# Nanobody substitutions at the interface with an MpsC domain-containing protein

Target, a Na+-translocating membrane potential-generating system MpsC domain-containing protein from Peptococcaceae: MSSRKERTAGDDYLGDVKQEIIRCYNQVNQRIFNIGTKWVKVELSDHYIFVIAKHRRVAGNAIVDQKLPILSRMVDVVLLDEFKESLNIELSRQLNLDIETVLKDYDPLTELAGTLIVLNKPL

Starting nanobody (VHH): QVQLVESGGGLVQAGGSLRLSCAASGAIDSLNAMTWFRQAPGKEREFVAAVHFLGDKPTYLPSVKGRFTISRDNAKNTVYLQMSSLKPEDTAVYYCGGATQIRVLRPESYDYWGQGTQVTVSS

This is the structural model for those sequences.
């Protein structure tokens, strides 16, 4: 019979790891964007961590959004870059992860944010 | 860069108890867990227990759960394995491992090992 029982002995801890990733994500999201999330889900692969979150669109300055939409988009890019760097730092510190890159995008129509964390070595 | 030193092995009668210690020194900030593995003659190295540094959470081989307790003393950078109700099948060399990765069950994931301490349980 396989060593399935031995492999599953560590699976409870992967749930704790997912919860720590969620905590880090929410902390960074609140600090950078000053918004909460409706929910966050984490999926773990050997070299990838996928984070899907639902949250309201970050409110900008309404006057700037209307009169200077290019400036508003430049601000969004800066905040997104800060989020990716802050998440990298927080996850690396809390979980000793060796992160190659953080990729992130947001769809305001569905209110879904996707984050892909690519690791240099497997979990 | 991380050194692990085991102690506490010996000869004990079935039903007896032993406490193993593993002292860690060096670049211990790189570790996500400290673990015990064991190896009986002619067999592969087998996971026994881990303490994950996130939350000091234990993971146990099912056959030792309830008989063995792993614990961590952060001030001394030492992990203990309290073994109770010992059986002849627990006879092995016990190795302390330092895990830099999240998953702890596979010995090939480990960069750091101690020299081992012999545990012999007589009937």
């Amino acid at each position: 019979m396989s060593s399935r029982k031995e492999r599953t002995a560590g699976d409870d801890y992967l749930g704790d790891v997912k919860q720590e990733i969620i905590r880090c994500y929410n902390q960074v999201n609140q600090r950078i964007f000053n918004i909460g999330t409706k929910w966050v889900k984490v999926e773990l692969s050997d070299h990838y961590i996928f984070v899907i979150a639902k949250h309201r669109r970050v409110a900008g300055n309404a006057i700037v959004d209307q009169k200077l939409p290019i400036l508003s988009r430049m601000v969004d890019v800066v905040l997104l870059d800060e989020f990716k760097e802050s998440l990298n730092i927080e996850l690396s510190r809390q979980l000793n992860l060796d992160i190659e890159t953080v990729l992130k995008d947001y769809d305001p129509l569905t209110e879904l944010a996707g984050t892909l964390i690519v690791l240099n070595k497997p979990l | 860069q991380v050194q692990l030193v085991e102690s506490g092995g010996g000869l004990v009668q079935a039903g007896g108890s032993l406490r193993l210690s593993c002292a860690a020194s060096g670049a211990i900030d790189s570790l996500n867990a400290m673990t015990w593995f064991r190896q009986a003659p002619g067999k592969e190295r087998e996971f026994v227990a881990a303490v994950h540094f996130l939350g000091d959470k234990p993971t146990y081989l099912p056959s030792v759960k309830g008989r063995f307790t792993i614990s961590r003393d952060n001030a001394k950078n030492t992990v203990y394995l309290q073994m109770s109700s010992l059986k002849p099948e627990d006879t092995a060399v016990y190795y302390c491992g330092g895990a830099t990765q999240i998953r702890v069950l596979r010995p090939e994931s480990y960069d750091y090992w101690g020299q081992g301490t012999q545990v012999t349980v007589s009937s």

The site on the target comprised helical residues, including Y13, D16, V17, E20 and L95, and loop residues, including N96 and the terminal K121, P122 and L123. Initially, the nanobody's CDR1 hydrogen-bonded to L95 and N96, CDR2 lay against Y13, D16 and E20, and CDR3 reached Y13 and the chain end.

All structures and effects reported here were predicted by a structural model and, though likely, remain untested by experiment. Numbering is sequential along each chain. Each design was built from and compared with the template, the best nanobody up to that point.

## Design 1: S30H and I102L

With S30H in CDR1 and I102L in CDR3, predicted binding was weaker. H30, like serine, only grazed target N96. L102 kept the isoleucine's contacts with target Y13 and L123 and added V17, while nanobody T100 lost its hydrogen bond to target K121. Neither substitution could be blamed individually.

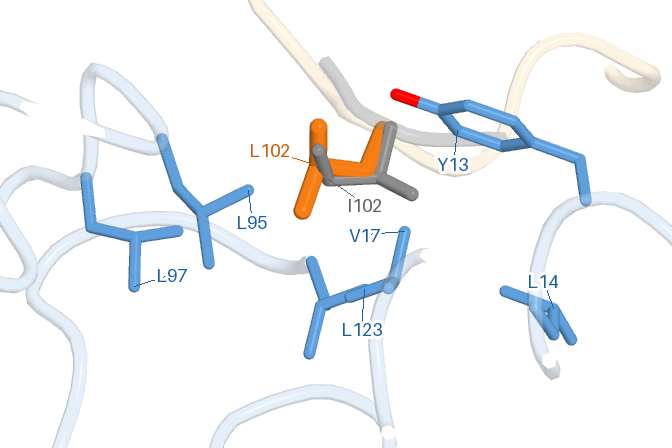
I102L, with the old side chain in gray, the new one in orange and target residues, including Y13, V17 and L123, in blue. Only one of the repeated predictions is pictured each time, with dashes for its possible hydrogen bonds; the text counts only contacts that most of the models share.

## Design 2: T100N

T100N in CDR3 was computed to be strongly unfavorable. Threonine had hydrogen-bonded to target K121, and the variant could not be placed reliably. Asparagine can also form hydrogen bonds, so its different shape may have been the problem.

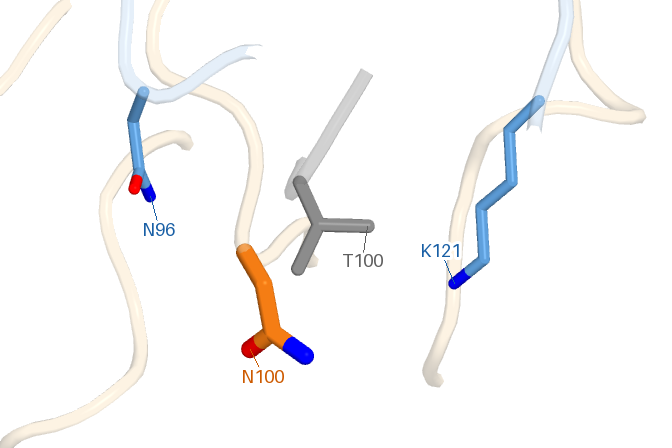
T100N beside target N96 and K121.

## Design 3: I102T

The I102T variant was expected to be a much weaker binder. Isoleucine had rested against target Y13 and L123, whereas threonine left the binding geometry uncertain. A smaller, polar side chain probably covered this hydrophobic surface poorly.

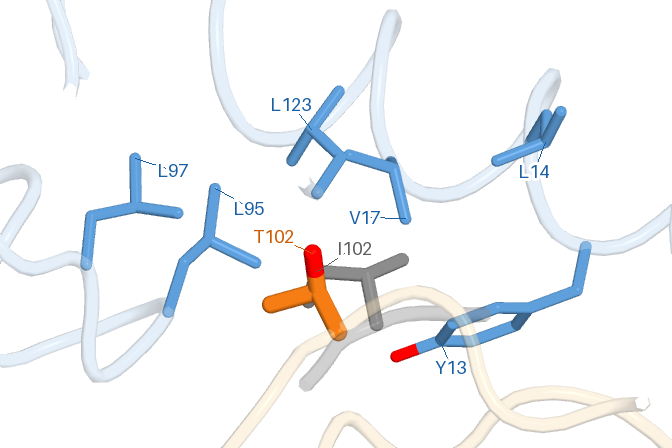
I102T overlaid on the earlier pose, with target Y13, V17, L95 and L123.

## Design 4: L54Y and I102N

Combining L54Y in CDR2 with I102N made predicted binding much weaker. Both original side chains had touched target Y13, with L54 also reaching E20, and no dependable complex emerged. A polar residue at 102 could account for this, as in design 3, leaving the tyrosine's effect unknown.

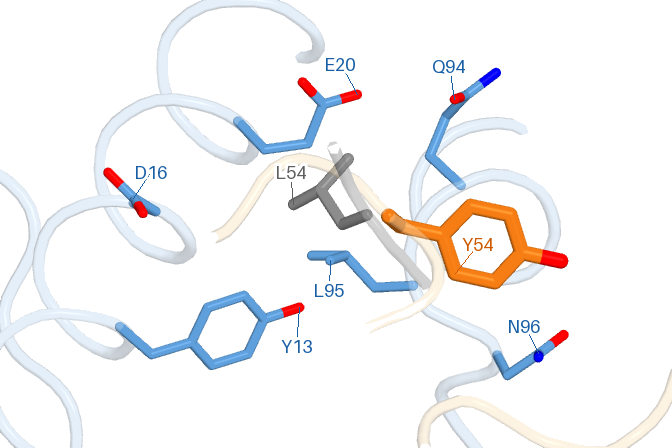
L54Y overlaid on the earlier pose, with target Y13, E20 and L95.

## Design 5: L54T and R103L

L54T together with R103L in CDR3 was computed to be highly unfavorable, and the model did not settle on a binding mode. Threonine offered less nonpolar surface for target Y13 and E20, while leucine removed a charge from a position at the edge of target L14 and L123. Either could have contributed.

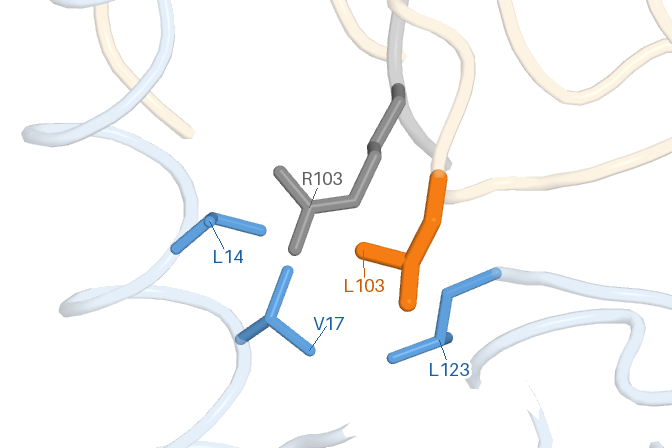
R103L overlaid on the earlier pose, with target L14, V17 and L123.

## Design 6: L105E

L105E in CDR3 gave stronger predicted binding and became the template. Leucine had lain against target R7, whereas glutamate only brushed T8 and G10. Elsewhere, nanobody N32 gained a hydrogen bond to target N96, L54 reached V17, and T100 lost its bond to K121. Since glutamate made so little contact, the benefit may have been indirect.

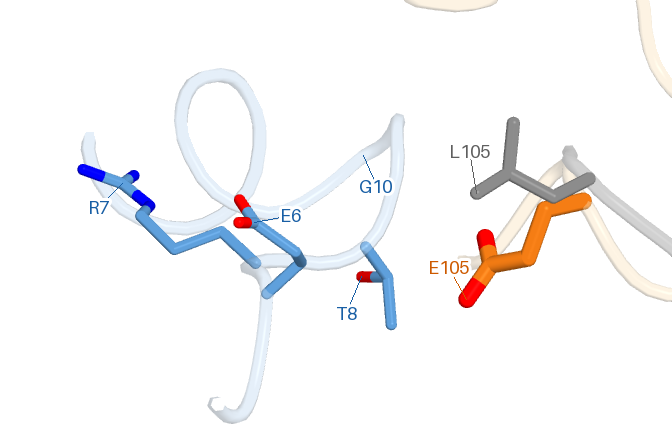
L105E near target R7, T8 and G10.

## Design 7: G55P

Introducing G55P in CDR2 greatly weakened predicted binding. Glycine had been marginally in contact with target D16, and proline was equally marginal at Y13. Nanobody L31 and N32 lost hydrogen bonds to target N96 and the L95 backbone, respectively. Proline's rigid ring may have distorted CDR2 and shifted the neighboring loop.

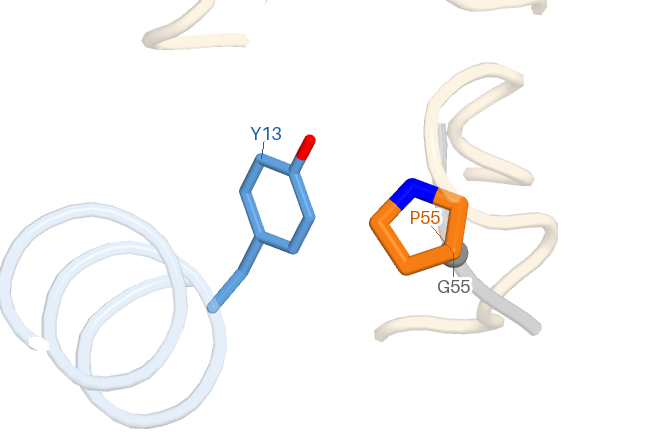
G55P near target Y13, with the old nanobody overlaid on the new pose.

## Design 8: K57R and S109Y

The design with K57R in CDR2 and S109Y in CDR3 was expected to be a stronger binder, and both substitutions were carried forward. Neither original residue had engaged the target consistently in the template. R57 lay against target D12 and formed a salt bridge with D16, Y109 rested on P122, and nanobody Q101 gained a hydrogen bond to the P122 backbone. Arginine suits acidic surfaces and aromatic rings stack well on proline, but this design did not separate their effects.

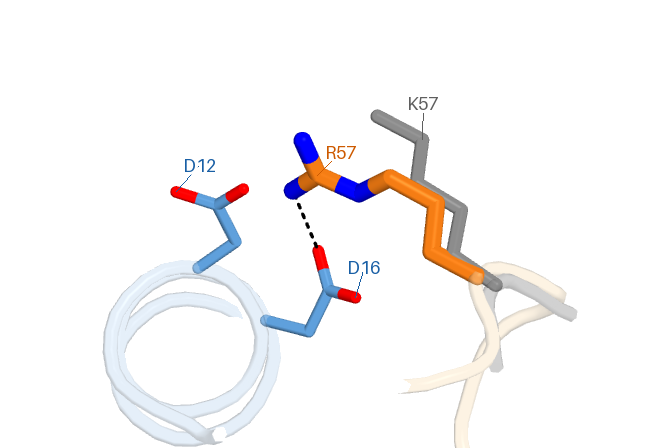
K57R beside target D12 and D16.

## Design 9: S30I

S30I left predicted binding essentially unchanged and was not retained. Isoleucine, like serine, only skimmed target N96, suggesting that this side chain lay at the rim of the interface.

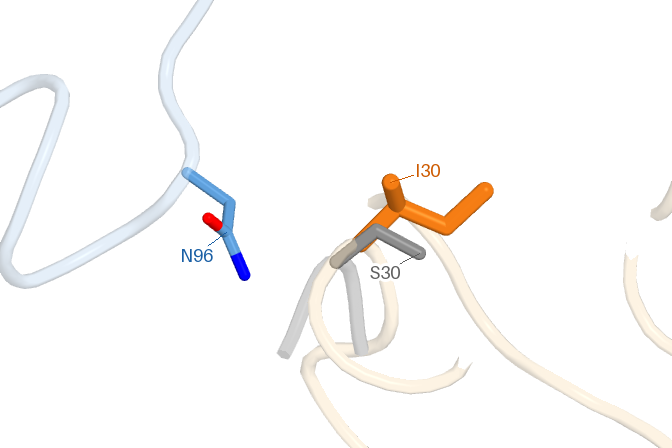
S30I near target N96.

## Design 10: Y109G

Predicted binding was weaker with Y109G. The contact with target P122 disappeared, as did nanobody Q101's hydrogen bond to that residue and I102's contact with target L95. New contacts with target L14 and G10 evidently did not compensate, supporting a role for the tyrosine in design 8.

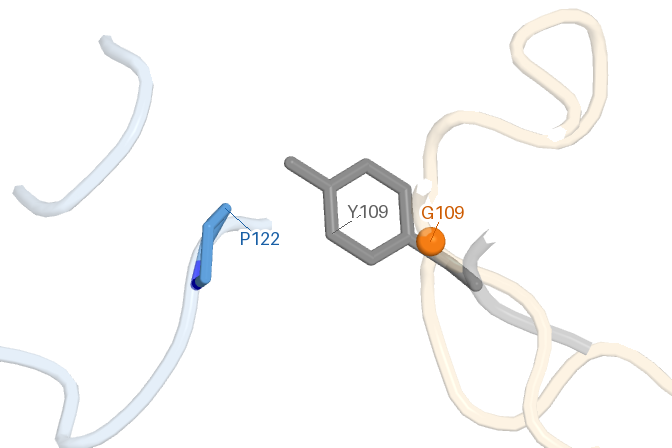
Y109G beside target P122.

## Design 11: T100R and R103H

T100R with R103H was computed to be very unfavorable. R100 brought a positive charge close to target K121. H103 preserved the backbone hydrogen bond with target L123 but lacked the salt bridge that arginine made with D46 in this template. Charge repulsion and the lost ion pair were both plausible causes.

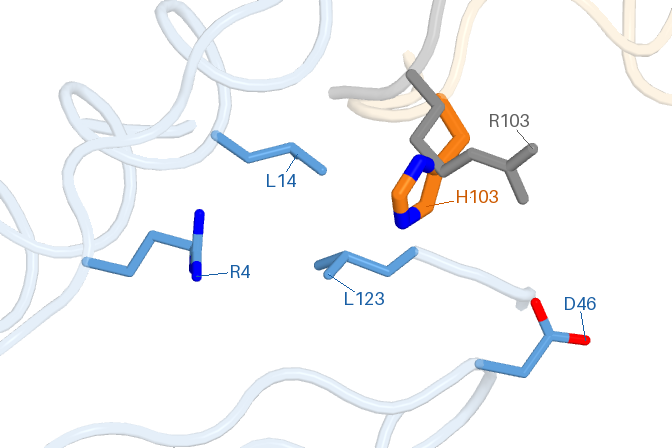
R103H among target R4, L14, D46 and L123.

## Design 12: Y109Q

Y109Q produced what was expected to be a far weaker binder. The ring that had covered target P122 was gone, and the variant's placement was unreliable. Glutamine probably could not replace that flat surface, though the contacts did not explain why it fared worse than glycine.

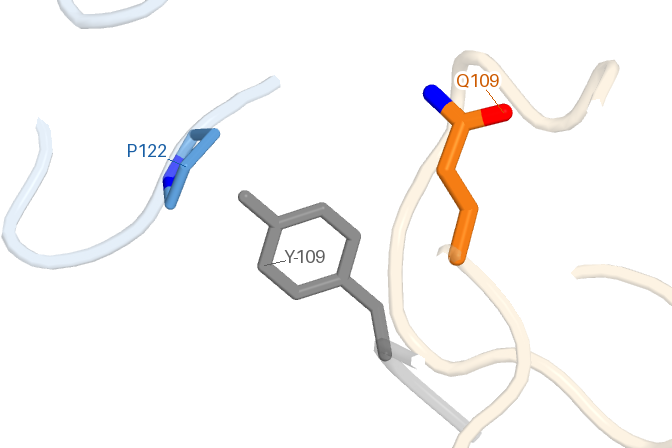
Y109Q beside target P122.

## Design 13: S30K and R57M

Predicted binding was about the same with S30K and R57M, so the template was kept. K30 remained peripheral to target N96, while M57 retained the contact with target D12 without the salt bridge to D16. Unless the substitutions offset each other, that salt bridge was dispensable.

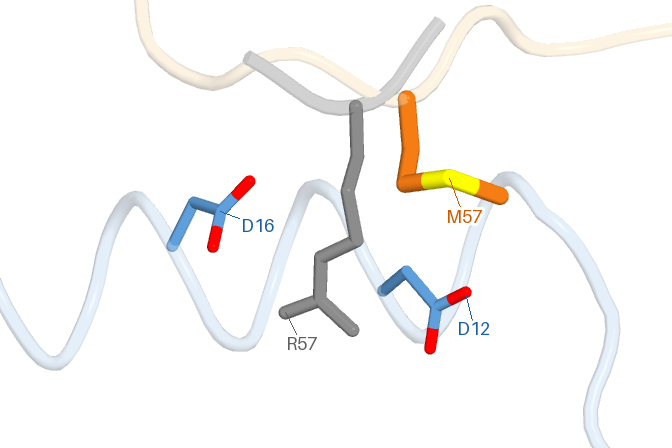
R57M beside target D12 and D16.

## Design 14: N32G

N32G in CDR1 sharply weakened predicted binding. Asparagine had hydrogen-bonded to target N96 and the L95 backbone, and glycine did neither. Nanobody Q101 and I102 also lost contacts with target P122 and L95, respectively, suggesting that N32 helped to position the wider interface.

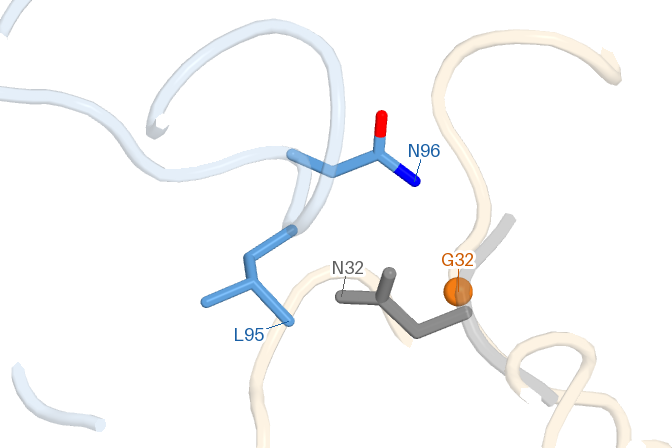
N32G beside target L95 and N96.

## Design 15: G55N

G55N was computed to be favorable and became the template. Where glycine had hardly reached target D16, asparagine hydrogen-bonded to it. Nanobody R57 gained contact with target Y13 and D16, and L54 exchanged V17 for L95. The amide, a good donor to a carboxylate, probably helped seat CDR2 on the helix.

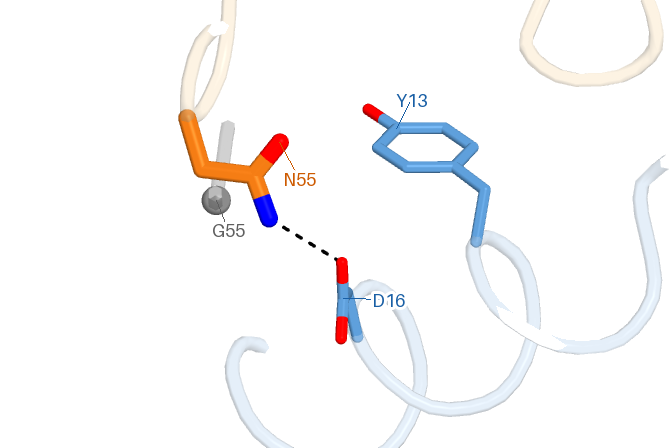
G55N beside target Y13 and D16.

## Design 16: L54V and I102T

Predicted binding was far weaker for L54V with I102T, and no trustworthy arrangement was found. In the template, L54 touched target Y13, E20 and L95, while I102 sat among V17, L95, L97 and L123. Both replacements were smaller, but I102T alone had been very unfavorable earlier, so valine's effect remained unresolved.

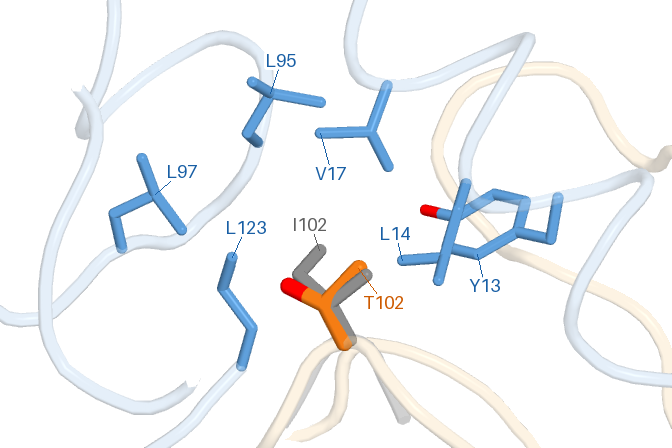
I102T overlaid on the earlier pose, with target V17, L95, L97 and L123.

## Design 17: L54F

L54F made no appreciable difference to predicted binding and was not adopted. Phenylalanine met the same target residues as leucine: Y13, E20 and L95. Nearby, nanobody N32 lost its hydrogen bond to the L95 backbone and I102 traded L95 for Y13. The position appeared to accept a larger hydrophobic group without benefit.

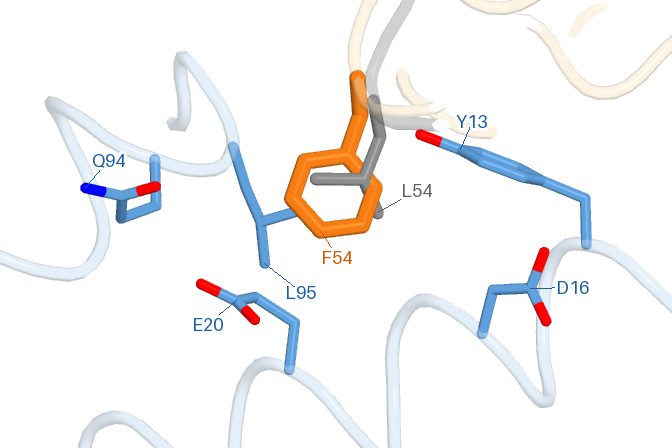
L54F among target Y13, E20 and L95.

## Design 18: N55I

The N55I variant was expected to be a much weaker binder. Isoleucine touched target Y13, D16 and V17 but could not hydrogen-bond to D16, and nanobody D29 and N32 lost their bonds to target N96 and the L95 backbone, respectively. Since glycine had been tolerated here, crowding by the branched side chain probably added to the cost of the lost bond.

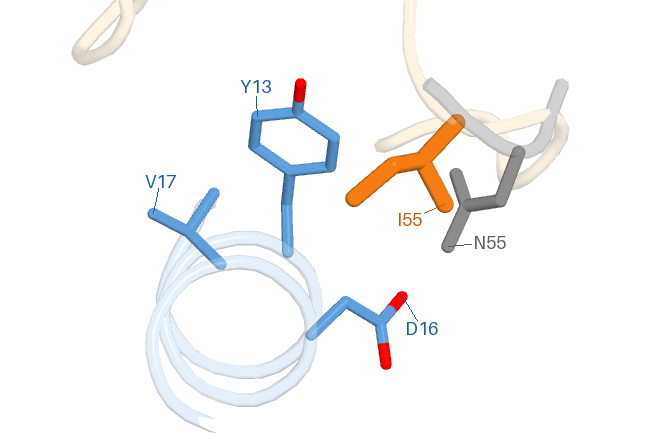
N55I among target Y13, D16 and V17.

## Final design and target preferences

Design 15 was the best overall, carrying G55N, K57R, L105E and S109Y. Its interface was modelled with confidence, and its predicted binding was much stronger than that of the starting nanobody.

Final sequence: QVQLVESGGGLVQAGGSLRLSCAASGAIDSLNAMTWFRQAPGKEREFVAAVHFLNDRPTYLPSVKGRFTISRDNAKNTVYLQMSSLKPEDTAVYYCGGATQIRVERPEYYDYWGQGTQVTVSS

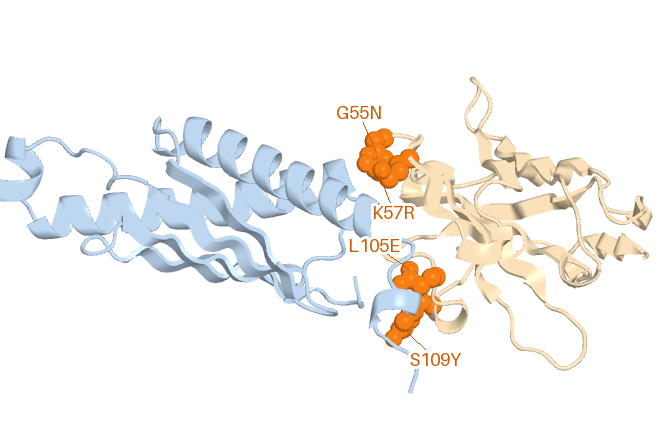
The final complex, with the target in pale blue, the nanobody in pale orange and side chains differing from the start as orange spheres.

The predictions favored hydrophobic side chains at the center of the site: isoleucine at nanobody position 102, among target V17, L95, L97 and L123, and leucine or phenylalanine at 54, against Y13, E20 and L95. Around them, they favored asparagine at 32 for hydrogen bonds to L95 and N96, asparagine at 55 for D16, and tyrosine at 109 over P122. Glutamate was preferred to leucine at 105. Position 30 appeared permissive, and methionine seemed able to replace arginine at 57.

The predictions argued against polar residues at 102, proline or isoleucine at 55, glycine at 32, and glycine or glutamine at 109. They also favored keeping threonine at 100, near target K121, and arginine at 103, against L14 and L123, although 103 was only ever changed alongside another position.